# Mutational analysis of a minibinder against Ata19

Target, the Ata19 protein from Actinomycetes (possibly a single domain of it): MTATDDTRRDHVIELVKKALADRPHIADPDSLTADTPLGAAGVDSLDLIVIFSYFEKHWAIPFDDDVLDPGLFDTFGSLAATLLAQADAHGRELV

Starting binder, 63 residues: PSPAEVLAAAFDAIEAFVDELVELHGRGELGLSPDELFVVYKEFHREVLRERDRLIAEIRRAQ

Co-folded model of the target and the binder:
């Protein structure tokens, strides 16, 4: 991961927080970092569905079926990296 | 409809389905765990995108 990738990852983490804004059980957004485990923040498989749906619409890309696996993600950082990889695979530039 | 409209409709359909799952789960009406809901979502997602691709192919052949 380069410094540019860290900036892009942090941006995606902020978008994840937006996707979860209406989920009342999620930990305070200001306390969440790339190293925060998803489970520690209260993120479950249903919350992951909300996140994937948000990004598919937000970026207008279809996520690959094998990315849709709740066991693939440990932290907000690993989730953001996977989402970025999907965006890059479809030629999307973050704005 | 245009290919762009078909793409937008697919993502809207997935979003609407997800909103329904969240609402029904929150009311306790589905009796499914979050992991089981993930499986249902994944099957729906696959079927919607398959239909999207079929419709886009039909639109392009009609050109």
């Amino acid at each position: 991961m380069t410094a540019t990738d860290d900036t892009r990852r942090d941006h995606v983490i902020e978008l994840v927080k937006k996707a979860l804004a209406d989920r009342p059980h999620i930990a305070d957004p200001d306390s969440l970092t790339a190293d925060t485990p998803l489970g520690a923040a209260g993120v479950d498989s249903l919350d992951l569905i909300v996140i994937f749906s948000y990004f598919e619409k937000h970026w207008a890309i279809p996520f690959d079926d094998d990315v849709l696996d709740p066991g693939l993600f440990d932290t907000f950082g690993s989730l953001a990296a996977t989402l970025l990889a999907q965006a890059d695979a479809h030629g999307r530039e973050l704005v | 409809p245009s290919p762009a409209e078909v793409l937008a409709a697919a993502f809207d359909a997935i979003e609407a389905f997800v909103d329904e799952l969240v609402e029904l789960h929150g009311r306790g009406e589905l009796g499914l765990s979050p992991d089981e809901l993930f499986v249902v979502y994944k099957e729906f997602h696959r079927e919607v995108l398959r239909e999207r691709d079929r419709l886009i192919a039909e639109i392009r052949r009609a050109q």

## The site

The site combined a hydrophobic patch, formed by target L46, I49, V50, F52 and L68, with polar borders. Target D44 and S45 lay at one end, while the other held the charged E56, K57 and D65 beside a loop containing A60, I61 and P62. The binder covered this surface with two helices, presenting F11, E15, V18 and V22 from helix 1 and F38, Y41, K42 and H45 from helix 2.

All structures here were computed, and every effect on binding is a prediction drawn from them rather than a measurement. In each round, binder mutations were made in the best design so far, called the incumbent, and judged against it.

## Target S45 and its surroundings

Round 1 combined D12S, E15D, P34Y and F38I, and the predicted effect was negative. On helix 1, S12 lost the salt bridge to target K57, although D15 kept its own. On helix 2, Y34 added a hydrogen bond to target D44, but I38 no longer reached target F52 and D69 as the phenylalanine ring had. Binder K42 also traded its salt bridge with target D65 for a backbone hydrogen bond, and H45 shifted from target L68 toward D65. Poorer filling at position 38 may have contributed, but no single mutation could be blamed.

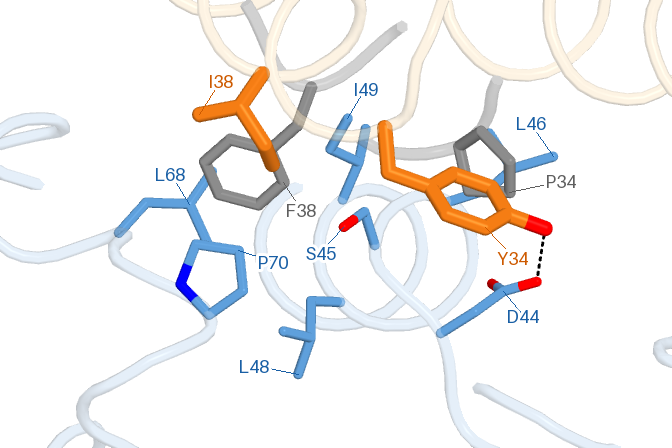
F38I and P34Y near target D44, S45, I49, L68 and P70, with old side chains in gray, new ones in orange and target residues in blue. Only one of the repeated predictions is pictured each time, with dashes for its possible hydrogen bonds; the discussion ignores those that don't recur across predictions.

P34V alone, in round 2, left predicted affinity about the same. Valine kept the proline's contacts with target D44 and S45 and added L46, while binder K42 lay less closely against target D65. The start of helix 2 apparently tolerated another small nonpolar residue without profiting from it, and the starting design remained the incumbent.

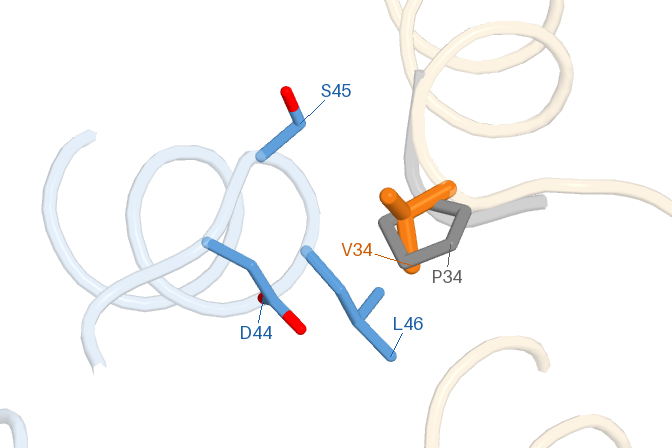
P34V beside target D44, S45 and L46.

In round 3, D12V, P34W, F38T and Y41W together were expected to hurt binding severely. No reliable bound arrangement emerged, so the new contacts were unknown. The set removed an acidic partner of target K57 and changed both rings that had covered target I49, F52 and L68. Threonine offers much less nonpolar surface than phenylalanine, and tryptophan needs more room than tyrosine, so the fit over this patch may have been spoiled.

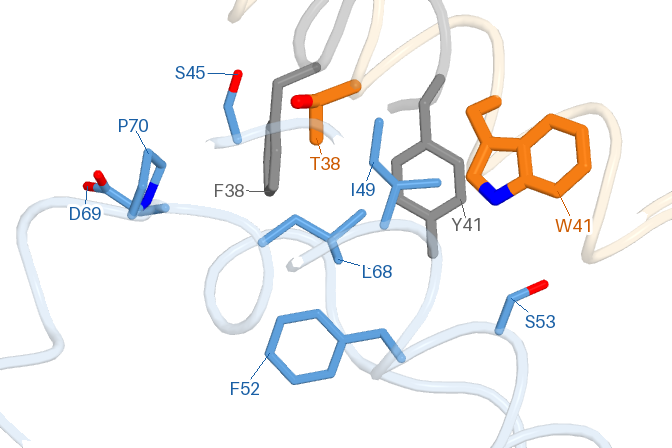
F38T and Y41W with target S45, I49, F52, S53, L68, D69 and P70.

## The rim of the interface

Round 4 tested D53N on helix 2, and the predicted effect was neutral. Neither the aspartate nor the asparagine made a lasting contact with the target, which probably explains why removing the charge mattered little.

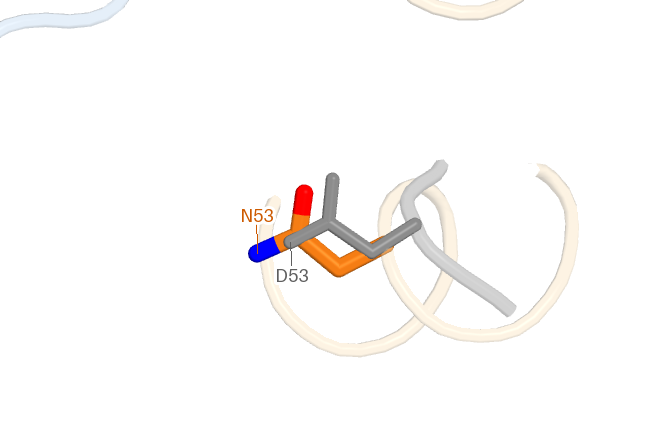
D53N, with no target residue close enough to be drawn.

E15S came out level with the incumbent in the prediction for round 5. The glutamate on helix 1 had lain against target K57 and formed a salt bridge with it, whereas serine only grazed target S53 and K57. Exposed ion pairs often contribute little because water competes for both charges, and binder D12 still paired with the same lysine.

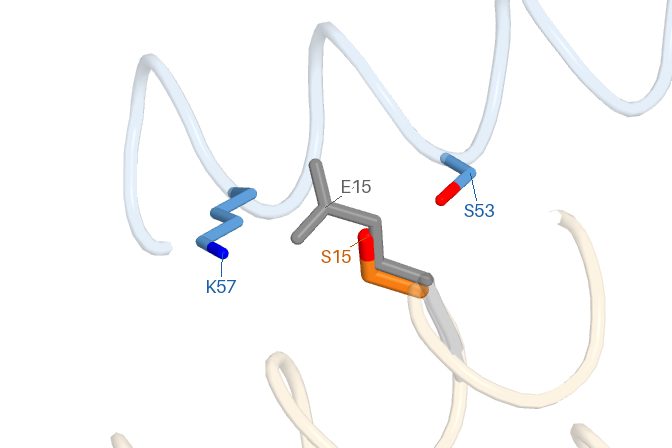
E15S near target S53 and K57.

In round 6, E29A was expected neither to help nor to hurt. This position lay in the loop between the binder's helices and did not engage the target as either residue. None of these neutral mutations was kept.

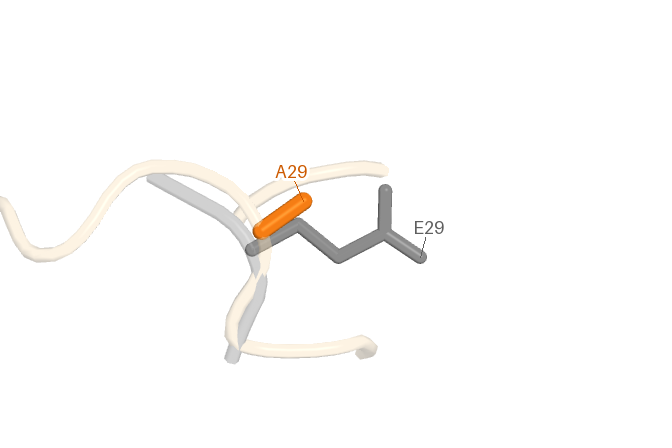
E29A, with no target residue within drawing range.

## The hydrophobic patch around target L46 and I49

Round 7 introduced P34N, D35Q, Y41M and K42R, and the variant came out far behind in the prediction. Its position on the target could not be modelled with confidence. In the incumbent, P34 and D35 had met target S45, Y41 had covered target I49, F52 and L68, and K42 had linked target D65 to the backbone of L68. Arginine preserves lysine's charge and methionine is hydrophobic, but both change the shape, and the cost could not be divided among the mutations.

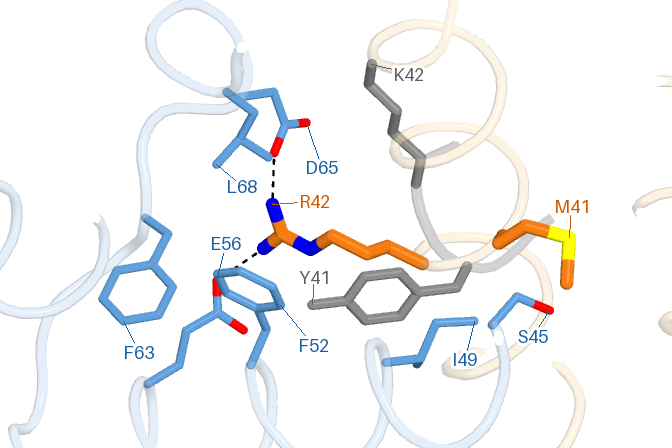
K42R and Y41M with target S45, I49, F52, E56, F63, D65 and L68.

F38Y, the sole mutation of round 8, was expected to reduce affinity. Tyrosine kept most of the phenylalanine's contacts, exchanged target D69 for L48 and formed a hydrogen bond to the backbone of target L68. However, binder K42 lost its own hydrogen bond to that backbone, along with its salt bridge to target D65. The added hydroxyl appeared to displace a neighbor's interactions, so the new bond brought no net benefit.

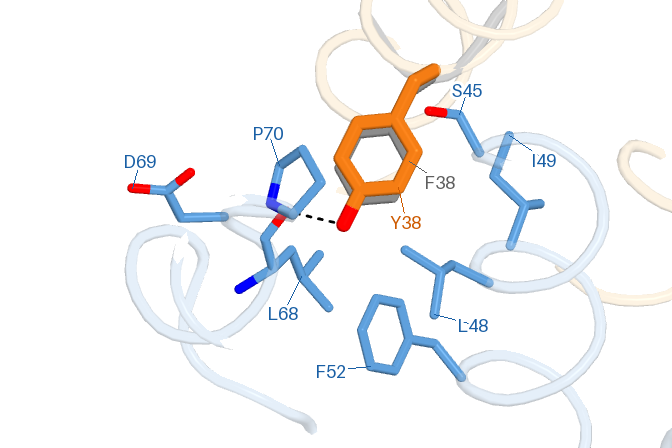
F38Y among target S45, L48, I49, F52, L68, D69 and P70.

For I14A, V22R, P34Q and L37R in round 9, the predicted effect was strongly negative. The model gave no dependable complex. Binder V22 and L37 had both rested against target L46, so the set placed charged side chains around a leucine that had enjoyed nonpolar company. It also trimmed I14, which had only brushed target S53 and E56, and put a polar residue at position 34.

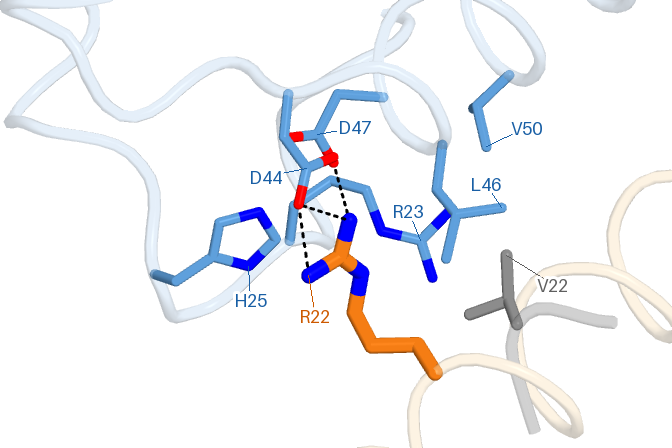
V22R near target R23, H25, D44, L46, D47 and V50.

Round 10 isolated L37R, which left predicted affinity essentially unchanged. Arginine gave up the contact with target L46 and hydrogen-bonded to target S45 instead, suggesting that position 37 lay near enough to the edge to accept either chemistry. This mutation alone therefore did not explain the preceding loss.

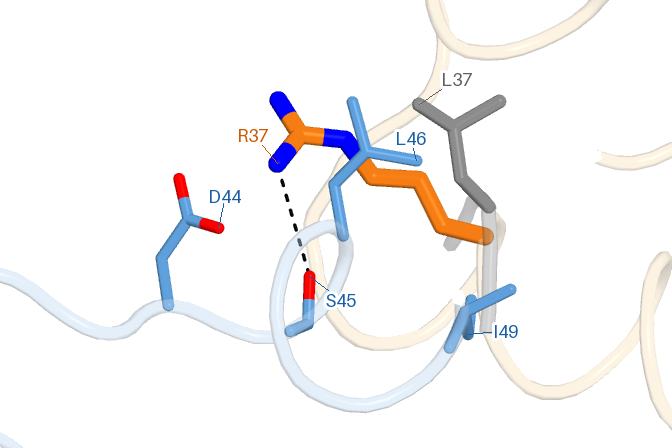
L37R beside target D44, S45, L46 and I49.

Y41V was expected to hurt greatly in round 11. The tyrosine had spanned target I49, F52 and L68, but valine reached only I49. Binder K42 also lost its salt bridge to target D65, and H45 no longer lay against target E56. A short, branched side chain probably left the center of the interface underfilled and unsettled the neighboring polar contacts.

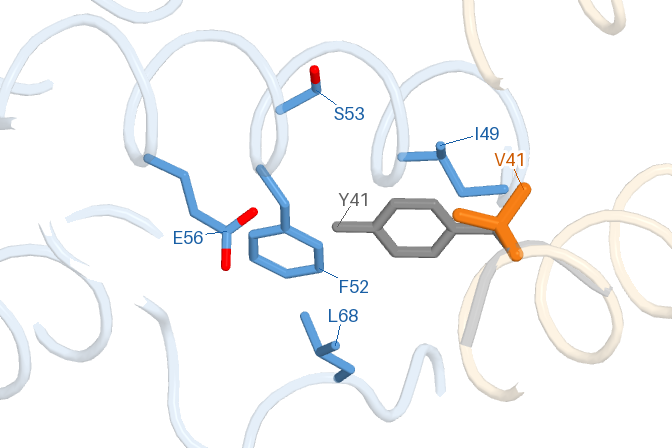
Y41V facing target I49, F52, S53, E56 and L68.

The round 12 variant, carrying E15Q, V22Y, L37M and Y41R, fell far behind in the prediction. No trustworthy binding mode was found. Arginine at position 41 would bring a charge to the patch around target I49 and F52, and tyrosine at position 22 would add bulk beside target L46. Either was a plausible liability, though neither was tested alone. The starting design was still the incumbent.

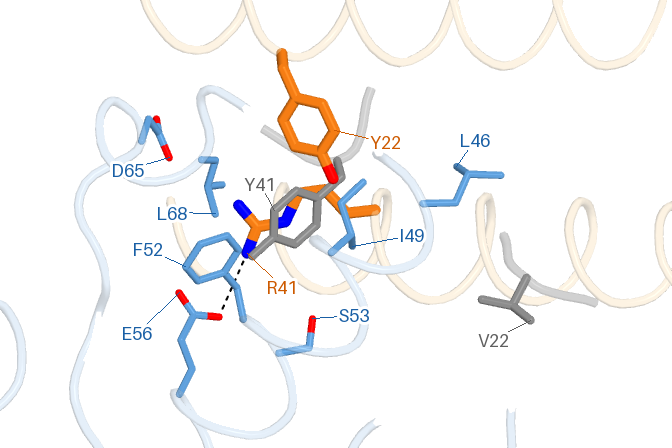
Y41R and V22Y with target L46, I49, F52, S53, E56, D65 and L68.

## Target E56, D65 and the intervening loop

Round 13 brought together F11L, E15S, L37I and H45R, and the set was expected to enhance affinity. Histidine 45 had hydrogen-bonded to target E56. The longer, positively charged arginine formed salt bridges with both E56 and D65, bonded to the backbone of target F63 and stayed against L68. L11 kept target E56, A60 and I61 but lost K57 and P62, and binder L7 now met P62. S15 and I37 made only glancing contacts, while Y41 drew away from target F52 and L68.

The arginine's network was the most plausible source of the gain, particularly as E15S had been neutral alone, but H45R was not isolated. All four mutations were carried into the new incumbent.

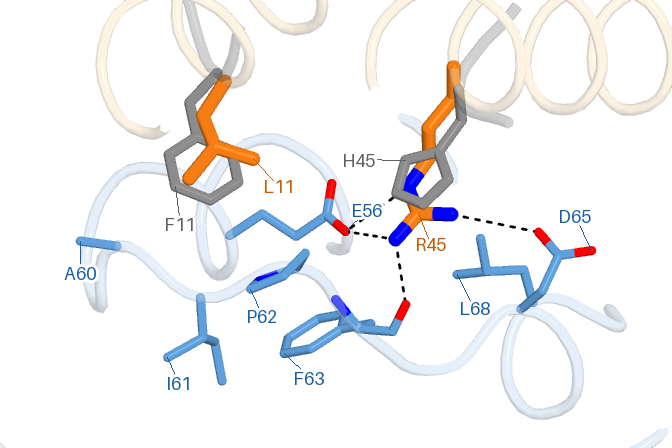
F11L and H45R with target E56, A60, I61, P62, F63, D65 and L68.

D53N was applied to this new background in round 14 and again had a neutral predicted effect. Position 53 remained out of contact with the target, and the aspartate was retained.

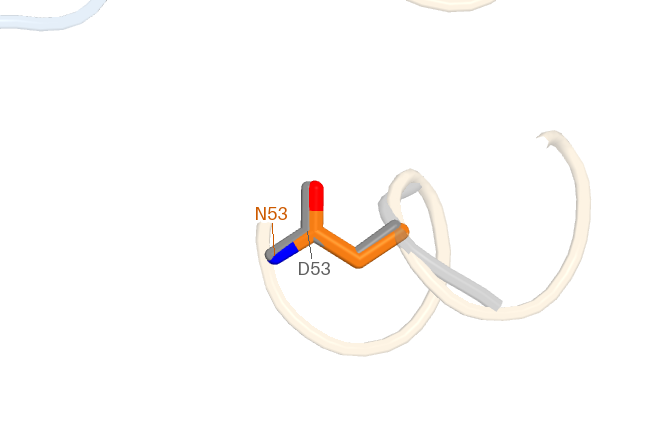
D53N, with no target residue near enough to show.

In round 15, L11Y, I14K, V22W and P34H were expected to reduce affinity sharply. Many new contacts nevertheless appeared. Y11 hydrogen-bonded to the backbone of target A60 and I61, and K14 formed a salt bridge with target E56, which also accepted a hydrogen bond from binder Y41. W22 spread from target L46 to R23, H25 and V50, and H34 bonded to target S45.

Meanwhile, binder L7 left target P62, V18 left target S53, and D35 lost its bond to target S45. The larger residues may have shifted the binder's seating, but the contacts did not readily explain so large a loss.

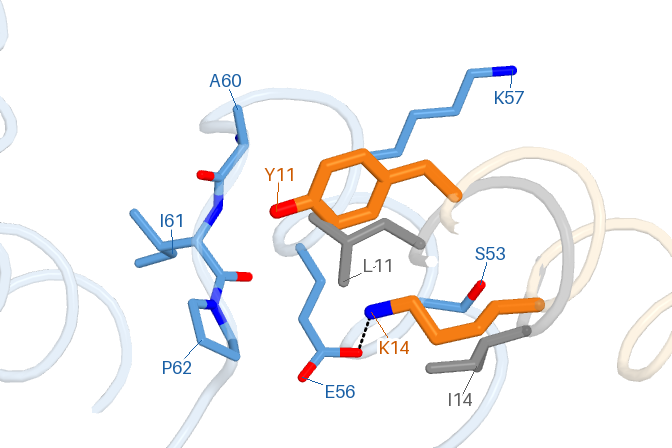
L11Y and I14K near target S53, E56, K57, A60, I61 and P62.

L11T, V22A, R45I and R46K, tested in round 16, had a strongly negative predicted effect. The complex was too uncertain for its contacts to be read. Isoleucine could not reproduce the salt bridges from R45 to target E56 and D65, and binder R46, which had also paired with D65, was altered at the same time. The smaller residues at positions 11 and 22 probably offered less surface to target I61 and L46 as well.

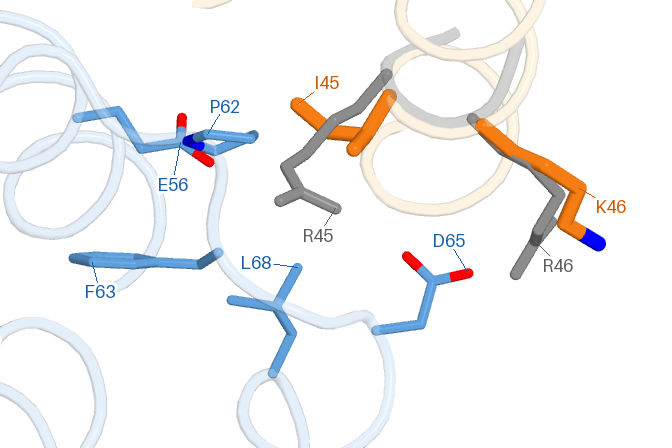
R45I and R46K with target E56, P62, F63, D65 and L68.

With L7T in round 17, the design came out ahead in the prediction. Leucine 7 on helix 1 had rested against target P62, whereas threonine only skimmed A60 and P62, and binder L11 gained contact with the proline. The smaller residue may have let L11 settle more fully against the loop, although these modest changes did not establish the cause. L7T was kept in the incumbent.

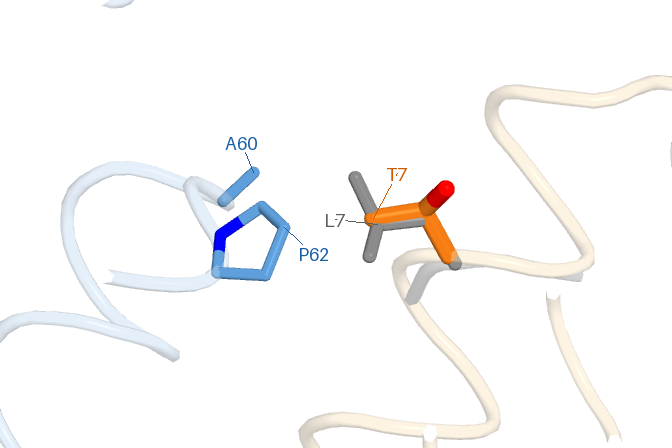
L7T beside target A60 and P62.

Round 18 tested L11E, which was expected to hurt binding badly. Leucine had fitted against target E56, A60, I61 and P62, but glutamate retained only a faint contact with A60. Binder L49 also lost target P62. A carboxylate was probably ill suited to this largely nonpolar loop, where it would be costly to bury and would lie near the like charge of target E56.

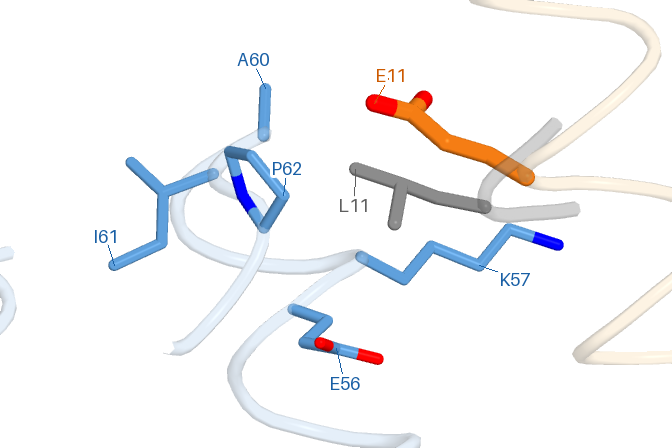
L11E with target E56, K57, A60, I61 and P62.

In round 19, V18S, F38H, Y41F and R46Y together were expected to reduce affinity greatly. S18 hydrogen-bonded to target S53 but lost V50. H38 bonded to the backbone of target S45 and L68 but no longer reached F52. F41 kept target I49 and added S53, and Y46, like the arginine by this stage, scarcely met target D65. Binder K42 lost both its salt bridge to D65 and its bond to the L68 backbone. Trading nonpolar cover for hydrogen bonds seemed a poor exchange, though the individual effects were not resolved.

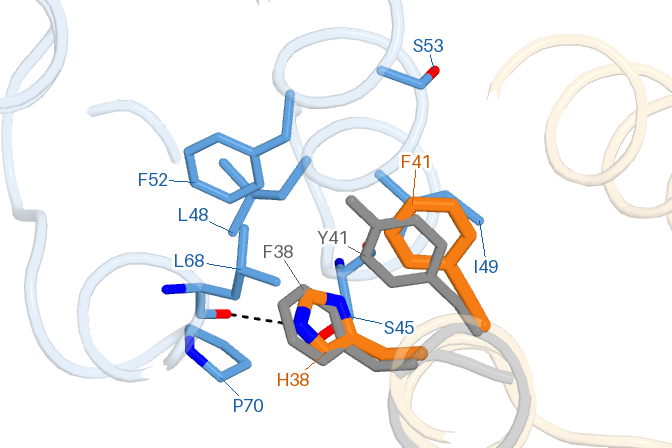
F38H and Y41F among target S45, L48, I49, F52, S53, L68 and P70.

## The resulting interface

The best design was that of round 17, which carried L7T, F11L, E15S, L37I and H45R. It came out ahead of the starting binder in the prediction, and its interface was modelled with confidence.

Final binder: PSPAEVTAAALDAISAFVDELVELHGRGELGLSPDEIFVVYKEFRREVLRERDRLIAEIRRAQ

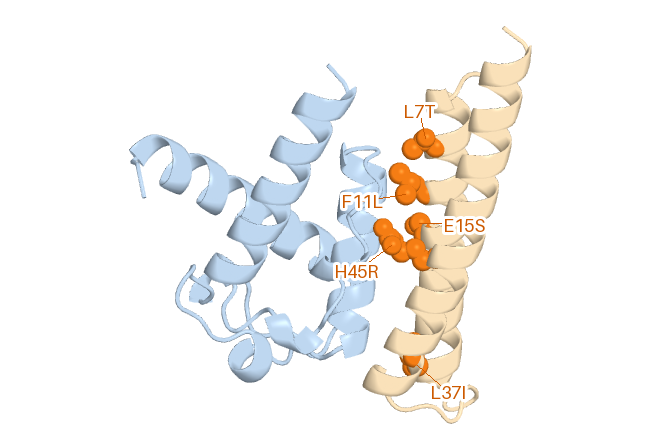
The final complex, with the target in pale blue, the binder in pale orange and side chains that differ from the start as orange spheres.

The predictions favored a nonpolar center, with phenylalanine at binder position 38 over target I49, F52, L68 and P70, and tyrosine at 41 against I49. At position 11 they favored a hydrophobic side chain for the target's A60 to P62 loop, with leucine there doing best beside a small threonine at 7. V18 and V22 supplied compact nonpolar cover for target L46, I49 and V50, although neither was varied alone.

Along the acidic border, the favored design placed positive charges at 42 and 45, pairing with target D65 and E56 and bonding to nearby backbone. The K42 salt bridge was lost in several variants that fell behind, making it worth protecting. Positions 15, 29, 34, 37 and 53 each tolerated the single substitution tried there. The predictions argued against a negative charge at 11, a small residue at 41, an added hydroxyl at 38, and new hydrogen bonds gained at the expense of established contacts.